Sequence changes in a minibinder against a bacterial replicative DNA helicase

The target was a bacterial replicative DNA helicase, shown here as the chain used for modelling: MILSSPIYKLKRRAKLLARDNDIRLHEALNQIATKEGFKDWSHLASNYSKSTPAMEIMRQVSSGDMVLIGARPGHGKTLLGLELTALAEKINRTGYVFTLDYNETDVWDRFEKLGFNPRDSSRSVVVDTSDNICAAHIIERLAGAPDDALVVVDYLQLLDQRRSNPPLDEQVRALKKFATEHGAIVVMISQIDRTFELSSGGLPTIDDIRLPNSVDLSLFDKMCFLNDGEIQIEMAA
The binder was a minibinder of 71 residues, which began as: MNYMLELIVRDSGGRVTLRIDRFIRDYDPESDEYESLIDYVKERYSKRIENADVVVNVYKDGFLEKTIRIR

This is the structural model for those sequences.
Amino acid sequence: MILSSPIYKLKRRAKLLARDNDIRLHEALNQIATKEGFKDWSHLASNYSKSTPAMEIMRQVSSGDMVLIGARPGHGKTLLGLELTALAEKINRTGYVFTLDYNETDVWDRFEKLGFNPRDSSRSVVVDTSDNICAAHIIERLAGAPDDALVVVDYLQLLDQRRSNPPLDEQVRALKKFATEHGAIVVMISQIDRTFELSSGGLPTIDDIRLPNSVDLSLFDKMCFLNDGEIQIEMAA
Amino acid sequence: MNYMLELIVRDSGGRVTLRIDRFIRDYDPESDEYESLIDYVKERYSKRIENADVVVNVYKDGFLEKTIRIR
């Protein structure tokens, strides 16, 4: 189950509920938990530690968001993108994954490892492994789609590898404009610099991501950084 | 133990201009983890914290444990 809000916000609601209705806190907590679909607060709390980084990100995103995700190199970043794509239906969106790293068979094999069956969710998930993926390709592919898309690009630095493709900064602007105009959520997965792995550890920052200086970082409504199950979500206004 | 550090920056009008949620597993409450978050914000978002209120809320397993006011 995915919580409607982070646990700490649910607890704030419970404290307010208890005060406003002159009931004990544990009674208020149980009422909140029941509304969230759990038997009681103990049942809800025991499932809290089962949240994945993808689930935490999904709770924060809003219509029109451009989201940057910085994660360590390796197989884990691809699973994150696929998990986000599969979770799109939980927020009533069709998930699209555009990948330059994997063919369609590889993507479906990885969905299976996540416990997601593409046949049961054929309208919920669209996989595009085209060799010509760029901002224009993504926008064209979505031109006839329902509004309410969640788009995952794996990964950002590959969008301008072909000489015929526009500079990366132009592509990011085009995708943000598309997201705003169509109410889409566009998630761009980025590699972090390998030298981060040689540092003292902790969460990466924007300085650990290889981006051209011309890319306007203010276009990213949310920036997420991941390391070993820890996550930081930044939301600058 | 599951901790969440919520850093909130408010301008002089009370409007939230920055929020950072950091989710930490196996957090040591004796550690200086919130200080590393504050140092990060001072380095990365120095302009946003000028003349602003900066607060860090520390949540343990979803309960607010303490609020740290930064100046």
């Amino acid at each position: 189950m995915i919580l409607s809000s982070p646990i700490y916000k649910l607890k704030r609601r419970a404290k307010l509920l208890a005060r406003d209705n002159d009931i004990r806190l544990h009674e208020a907590l149980n009422q909140i938990a029941t509304k969230e679909g759990f038997k009681d607060w103990s049942h809800l709390a025991s499932n809290y530690s089962k949240s994945t980084p993808a689930m935490e990100i999904m709770r924060q995103v809003s219509s029109g968001d451009m989201v940057l995700i910085g994660a360590r190199p390796g197989h884990g970043k691809t699973l994150l993108g696929l998990e986000l794509t599969a979770l799109a239906e939980k927020i009533n969106r069709t998930g699209y994954v555009f990948t330059l790293d994997y063919n369609e068979t590889d993507v479906w094999d990885r969905f299976e490892k996540l416990g997601f069956n593409p046949r049961d969710s054929s309208r919920s998930v669209v996989v595009d492994t085209s060799d010509n993926i760029c901002a224009a390709h993504i926008i064209e592919r979505l031109a006839g789609a329902p509004d309410d898309a969640l788009v995952v690009v794996d990964y950002l630095q590959l969008l301008d590898q072909r000489r015929s493709n526009p500079p990366l900064d132009e592509q990011v602007r085009a995708l943000k404009k598309f997201a705003t105009e169509h109410g889409a959520i566009v998630v761009m997965i980025s590699q972090i610099d390998r030298t981060f792995e040689l540092s003292s550890g902790g969460l990466p920052t924007i300085d650990d991501i290889r981006l051209p200086n011309s890319v306007d970082l203010s276009l990213f409504d949310k920036m997420c950084f991941l390391n070993d199950g820890e996550i930081q979500i930044e939301m600058a206004a | 133990m599951n901790y969440m550090l919520e850093l909130i920056v408010r301008d002089s009008g009370g409007r939230v201009t920055l929020r950072i949620d950091r989710f930490i597993r196996d957090y040591d409450p004796e550690s200086d983890e919130y200080e590393s978050l504050i140092d990060y914000v001072k380095e990365r978002y120095s302009k946003r914290i000028e003349n602003a209120d900066v607060v860090v809320n520390v949540y343990k397993d979803g309960f607010l444990e303490k609020t740290i006011r930064i100046r």

The structures were computed, and so was every effect described below, each being read from how a structure prediction model judged the interface; no experiment has confirmed any of them.

The first design carried tyrosine in place of Ile20. The short version was likely far worse binding, and the starting design remained the running best. Ile20 sits on the binder's second strand, where its side chain packed against Gln232 and Glu234 of the target. With tyrosine the model settled on no reliable placement, so no new contacts could be read. The larger aromatic ring may have been too bulky for a place that held a medium-sized aliphatic side chain.

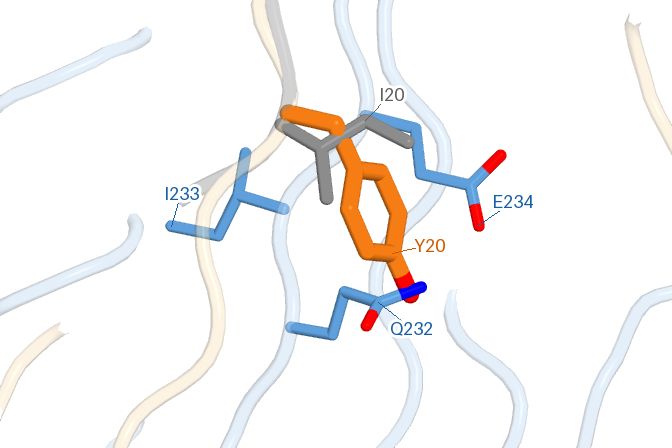
Tyrosine in place of Ile20, laid onto the earlier design's pose, with the old side chain in gray, the new one in orange and the target's Gln232, Ile233 and Glu234 in blue. Each close-up shows one of several predicted models, with close polar atoms joined by dashes; the text goes by what most predictions agree on, which may be fewer bonds.

The next design had glutamine in place of Arg48, on the binder's first helix. In silico, its affinity was about on par with the running best, which was kept. Arg48 had packed on the target's Ala236 and its side chain had hydrogen-bonded to the backbone of Ala237. Gln48 held no lasting contact with the target, and the binder's Glu33 now lay near Glu230 of the target, two like charges. The arginine's contacts therefore seemed to contribute little to the prediction.

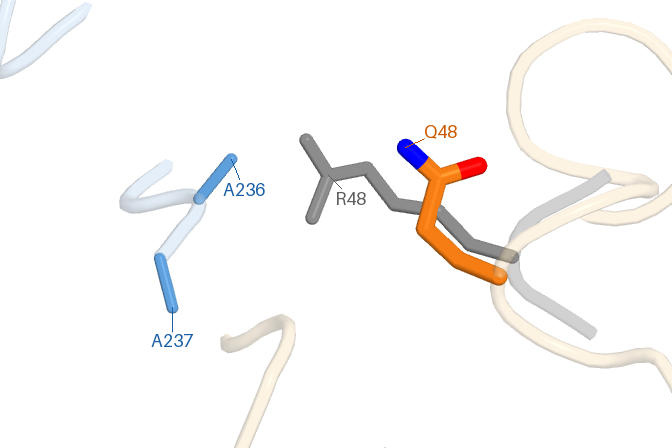
Glutamine in place of Arg48, with the target's Ala236 and Ala237.

Methionine in place of Phe23 followed, again on the second strand. Our calculations indicated that it was roughly neutral toward complex formation with the target, and the running best stood. Phe23 had packed on the target's Glu56 and Ile231 while its backbone paired with that of Ile231. Met23 kept all of these contacts, plausibly because it too is a large hydrophobic side chain.

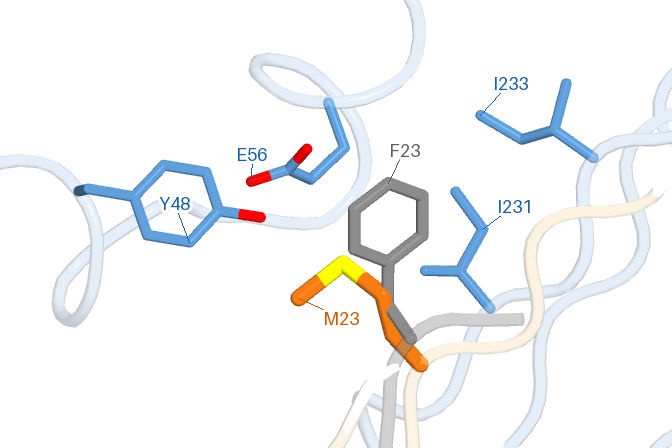
Methionine in place of Phe23, with the target's Tyr48, Glu56, Ile231 and Ile233.

Alanine in place of Arg22 came next, one position earlier on the same strand. It was predicted to leave the binder's hold on the target much looser than in the running best, which was retained. Arg22 had packed on the target's Leu203 and Gln232 and hydrogen-bonded to Gln232. No dependable pose was obtained for the variant. Alanine is short and has no polar group on its side chain, so it could not have replaced that hydrogen bond.

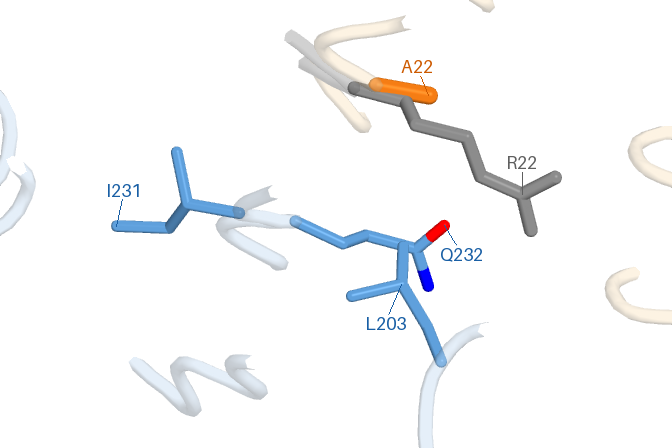
Alanine in place of Arg22, laid onto the earlier design's pose, with the target's Leu203, Ile231 and Gln232.

Another design had aspartate in place of Leu37, on the first helix. The variant showed strongly reduced predicted binding to the target, and the running best was unchanged. Leu37 had made only a marginal contact with the target's Gln232, and the model gave no trustworthy pose for Asp37. So slight a contact does not account for so large a loss; a negative charge in place of a hydrophobic side chain may have been poorly tolerated for other reasons.

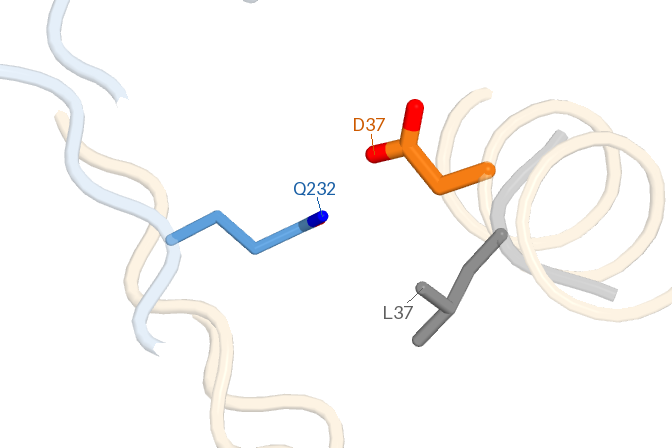
Aspartate in place of Leu37, laid onto the earlier design's pose, with the target's Gln232.

Isoleucine in place of Phe23 returned to the second strand. The computed annotation for the binder was that this replacement made it bind the target better, and the design became the running best. Ile23 kept the packing on the target's Glu56 and Ile231 and the backbone pairing with Ile231. Elsewhere, Arg22 no longer packed on Gln232, Arg48 lost its packing on Ala236, and Glu33 came near the like-charged Glu230. The contacts thus do not explain the gain, though isoleucine, branched close to the backbone, is generally well suited to strands.

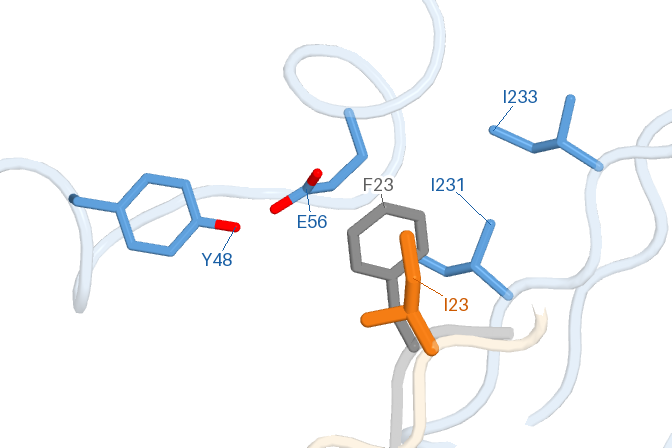
Isoleucine in place of Phe23, with the target's Tyr48, Glu56, Ile231 and Ile233.

The next replacement, on the first helix, was leucine in place of Arg44. The short version was likely far worse binding, and the design with Ile23 remained the running best. Arg44 had packed on the target's Ile206. Leucine might have been expected to suit a hydrophobic neighbor, yet the model found no convincing pose for it. The one recorded contact does not explain the loss, although the missing positive charge may have mattered.

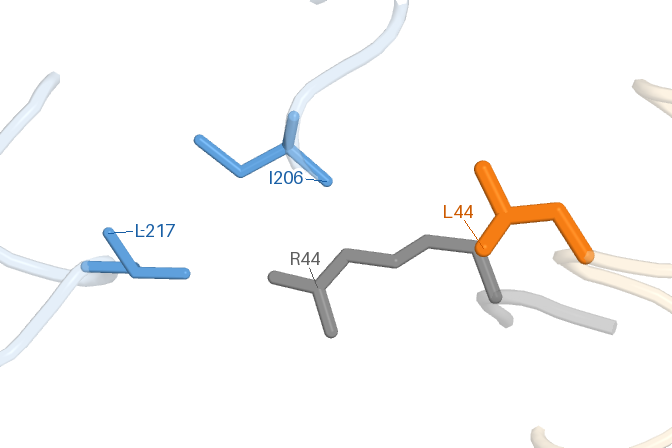
Leucine in place of Arg44, laid onto the earlier design's pose, with the target's Ile206 and Leu217.

Phenylalanine in place of Ile20 was then tried on the second strand. In silico, the variant's affinity declined sharply relative to the running best, which was kept. Ile20 still packed on the target's Gln232 and Glu234, whereas Phe20 received no reliable placement. Phenylalanine lacks tyrosine's hydroxyl group, so the size of the aromatic ring, common to both, was the likelier difficulty.

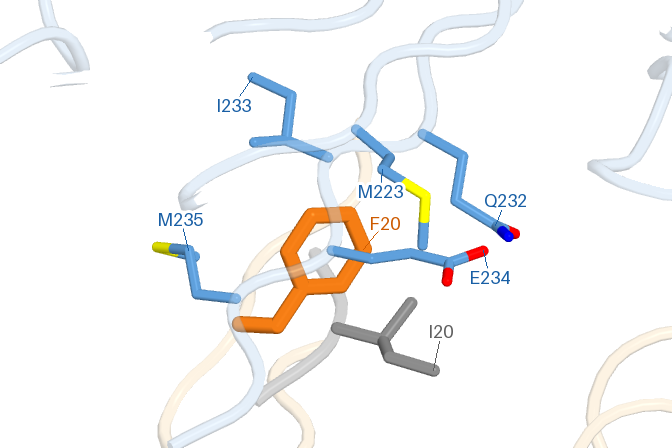
Phenylalanine in place of Ile20, laid onto the earlier design's pose, with the target's Met223, Gln232, Ile233, Glu234 and Met235.

Arginine in place of Leu18 was the next design, near the start of the same strand. Our calculations indicated that it strongly disfavored complex formation with the target, and the running best stood. Leu18 had packed on the target's Ala236, and no firm pose emerged for Arg18. A long, charged side chain was probably a poor substitute for a hydrophobic one beside the small, nonpolar alanine.

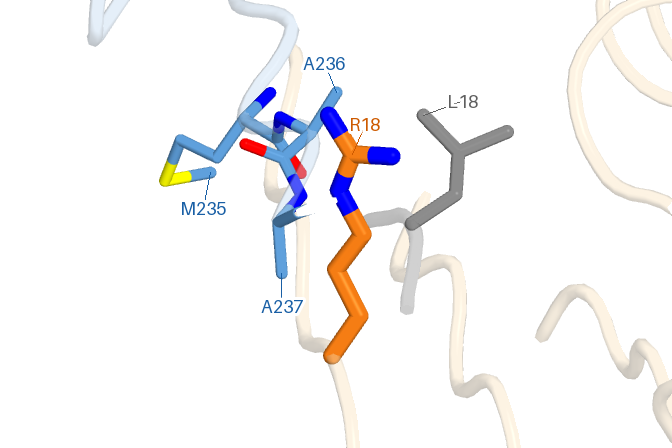
Arginine in place of Leu18, laid onto the earlier design's pose, with the target's Met235, Ala236 and Ala237.

On the first helix, tyrosine in place of Glu33 followed. It was predicted to leave the binder's hold on the target tighter than in the running best, and it was carried forward. Glu33 had lain close to the target's Glu230, and Tyr33 made only a faint contact with the same residue. Removing one of two neighboring negative charges probably relieved some repulsion.

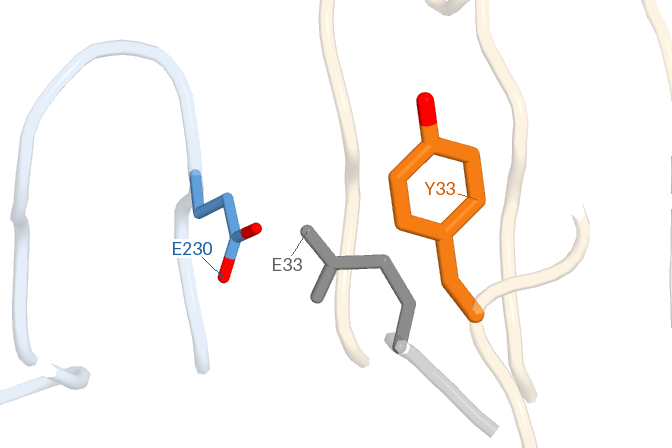
Tyrosine in place of Glu33, with the old binder laid onto the new pose and the target's Glu230.

The next design had aspartate in place of Glu30, in a loop of the binder. The variant showed strongly reduced predicted binding to the target, and the running best, now with Ile23 and Tyr33, was retained. Glu30 had formed a salt bridge with the target's Arg12, and Asp30 formed it too. Elsewhere the binder's Ile24 lost its packing on Glu230. Aspartate is shorter and may have served the bridge less well, but the contacts do not fully explain so large a drop.

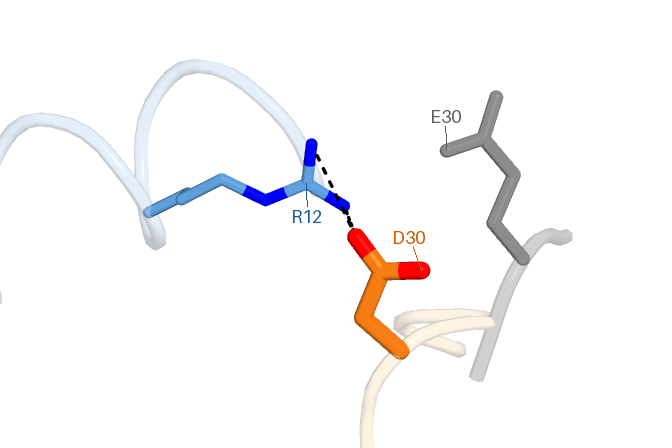
Aspartate in place of Glu30, with the old binder laid onto the new pose and the target's Arg12.

Methionine in place of Asp26, in the same loop region, came next. The computed annotation was that it made the binder bind the target worse, and the running best did not change. Asp26 had packed on the target's Ile7, while Met26 kept no lasting contact with the target. The loss of that contact fits the weaker prediction, even though methionine is the more hydrophobic of the two.

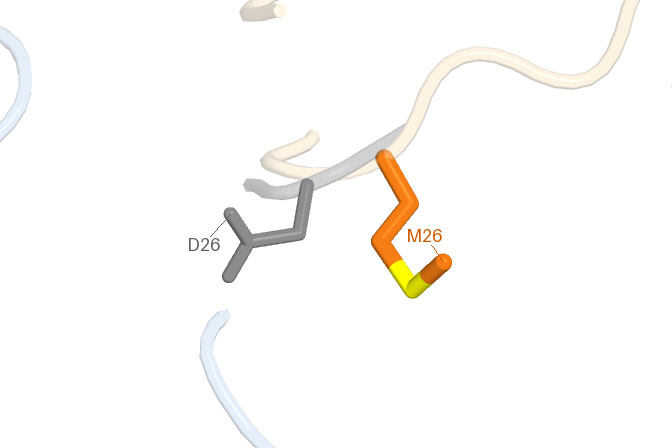
Methionine in place of Asp26, with the old binder laid onto the new pose and no target residue close enough to be drawn.

Valine in place of Ile20 was the third replacement at this strand position. The short version was likely worse binding, and the running best was kept. Like Ile20, Val20 packed on the target's Gln232 and Glu234, so the list of contacts does not separate the two. Valine is slightly smaller and may have filled the space less completely.

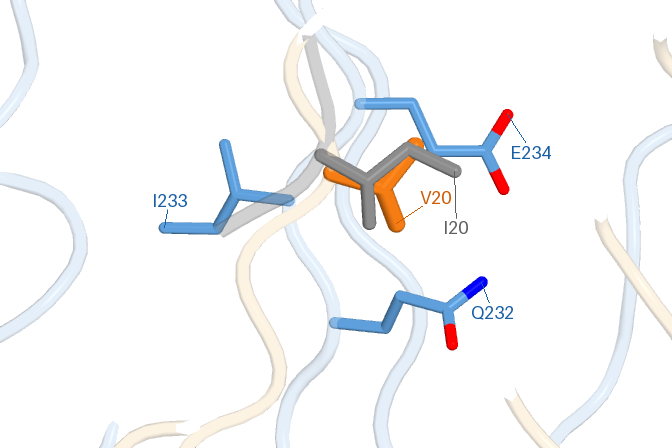
Valine in place of Ile20, with the target's Gln232, Ile233 and Glu234.

Phenylalanine in place of Arg25 changed the loop that follows the second strand. In silico, the variant's affinity improved over the running best, and the design took its place. Arg25 had hydrogen-bonded through its side chain to the backbone of the target's Ser51, packed on Pro53, Gly229 and Ile231, and paired through its backbone with Gly229. Phe25 gave up the side-chain hydrogen bond but kept the backbone pairing, and it packed on Ser51, Thr52, Pro53, Glu56, Gly229, Glu230 and Ile231. Ile24 lost its packing on Glu230. The broader packing of the aromatic ring probably outweighed both losses.

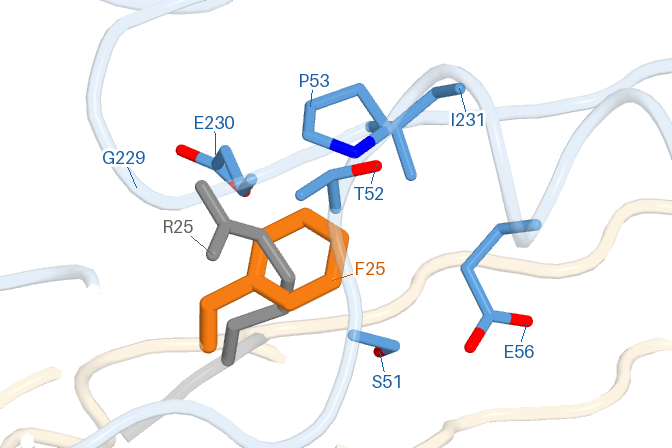
Phenylalanine in place of Arg25, with the target's Ser51, Thr52, Pro53, Glu56, Gly229, Glu230 and Ile231.

Aspartate in place of Arg22 was tried next, on the second strand. Our calculations indicated that it strongly disfavored complex formation with the target, and the running best stood. Arg22 had packed on the target's Leu203 and hydrogen-bonded to Gln232, but no dependable pose was found for Asp22. Aspartate is polar, as alanine is not, but both are much shorter than arginine, so lost reach is a reasonable explanation for both.

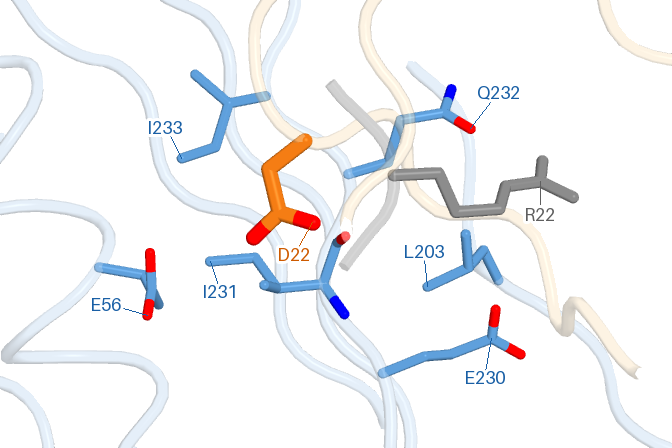
Aspartate in place of Arg22, laid onto the earlier design's pose, with the target's Glu56, Leu203, Glu230, Ile231, Gln232 and Ile233.

Methionine in place of Ile23 brought back a side chain already seen at this position. It was predicted to leave the binder's hold on the target much looser than in the running best, which was retained. Met23 again packed on the target's Glu56 and Ile231 and kept the backbone pairing. Elsewhere, Met1 gained packing on Tyr48, but Phe25 lost Thr52, Pro29 lost Tyr8, and Glu30 lost its salt bridge with Arg12. The damage therefore appeared in the loop rather than at the replaced residue, and methionine lacks the branching that suits isoleucine to a strand.

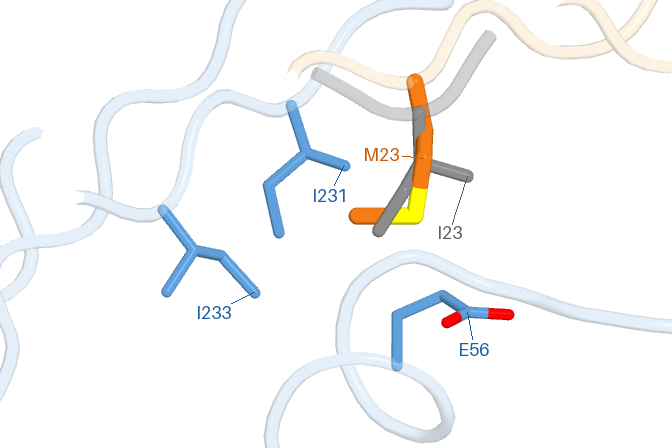
Methionine in place of Ile23, with the target's Glu56, Ile231 and Ile233.

Methionine in place of Asp21 followed on the same strand. The variant showed nearly unchanged predicted binding to the target, and the running best was kept with its aspartate. Asp21 had hydrogen-bonded to the target's Gln60 and paired through its backbone with Ile233. Met21 kept the pairing and packed on Gln60 and Met235, while Met1 gained packing on Ile7 and Arg19 a hydrogen bond to Gln60. Hydrophobic packing seemed to compensate for the lost polar contact.

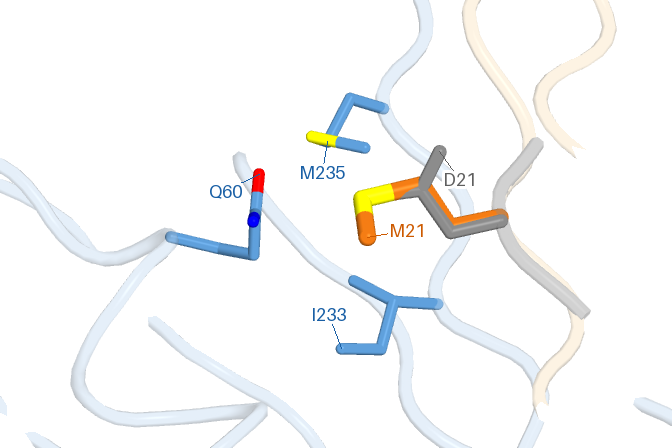
Methionine in place of Asp21, with the old binder laid onto the new pose and the target's Gln60, Ile233 and Met235.

Isoleucine in place of Leu18 was a subtle change of shape on the second strand. The computed annotation was that it made the binder bind the target far worse, and the running best stayed as it was. Leu18 had packed on the target's Ala236; Ile18 made only faint contact with Met235 and Ala236. Tyr40 gained a hydrogen bond to Gln232 and Arg44 a salt bridge with Glu234, but Pro29 lost Tyr8, Glu30 lost its bridge to Arg12, and Tyr45 lost its packing on Glu234. Leucine and isoleucine are equal in size, so the position of the branch probably mattered.

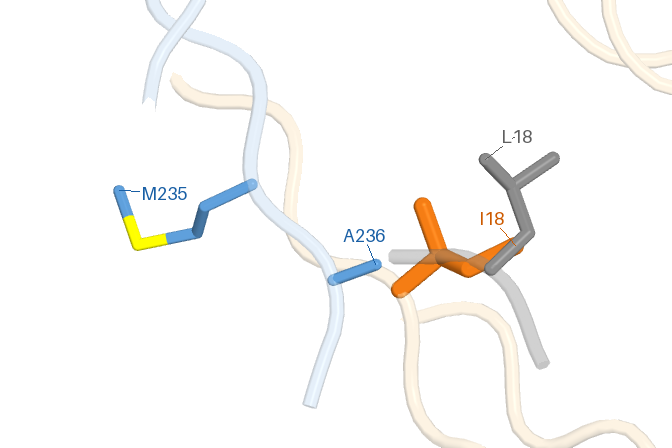
Isoleucine in place of Leu18, with the old binder laid onto the new pose and the target's Met235 and Ala236.

The overall best was therefore the design with Ile23, Tyr33 and Phe25, predicted to bind far better than the starting design: MNYMLELIVRDSGGRVTLRIDRIIFDYDPESDYYESLIDYVKERYSKRIENADVVVNVYKDGFLEKTIRIR

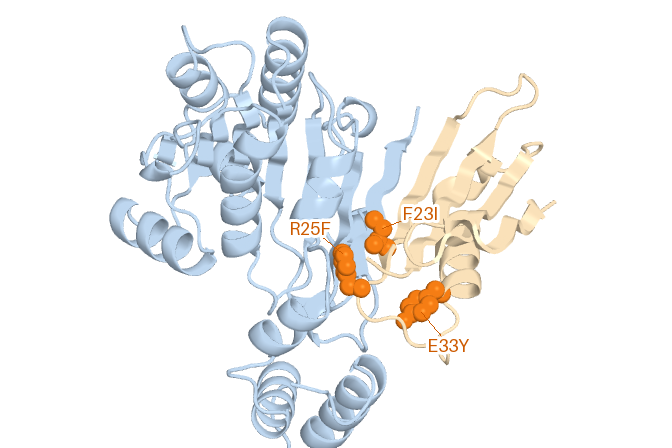
The whole final complex, with the target in pale blue, the binder in pale orange and the side chains that differ from the start as orange spheres.

Taken together, the predictions favored a binder whose second strand pairs with the target's edge from Gly229 to Ala237. On that strand they favored leucine at position 18, isoleucine at 20 and 23, and a long arginine at 22, which reached Leu203 and Gln232. They disfavored aromatic rings at 20, arginine or isoleucine at 18, and short side chains at 22. Methionine at 23 was tolerated in the starting design but not in the later one, so its effect depended on the surrounding sequence. Position 21 accepted either aspartate or methionine.

In the loop, an aromatic side chain at 25 was favored for its broad packing around Pro53 and Gly229. Acidic residues suited the neighborhood of the target's Lys11 and Arg12: in the final model Asp26 and Asp28 formed salt bridges there, as did Glu30, which even aspartate did not replace well. Asp28 itself was never varied. On the helix, the predictions favored keeping Leu37 and Arg44, for reasons the contacts leave unclear, and avoiding a negative charge at 33 beside Glu230. Arg48 appeared replaceable, at least in the starting design.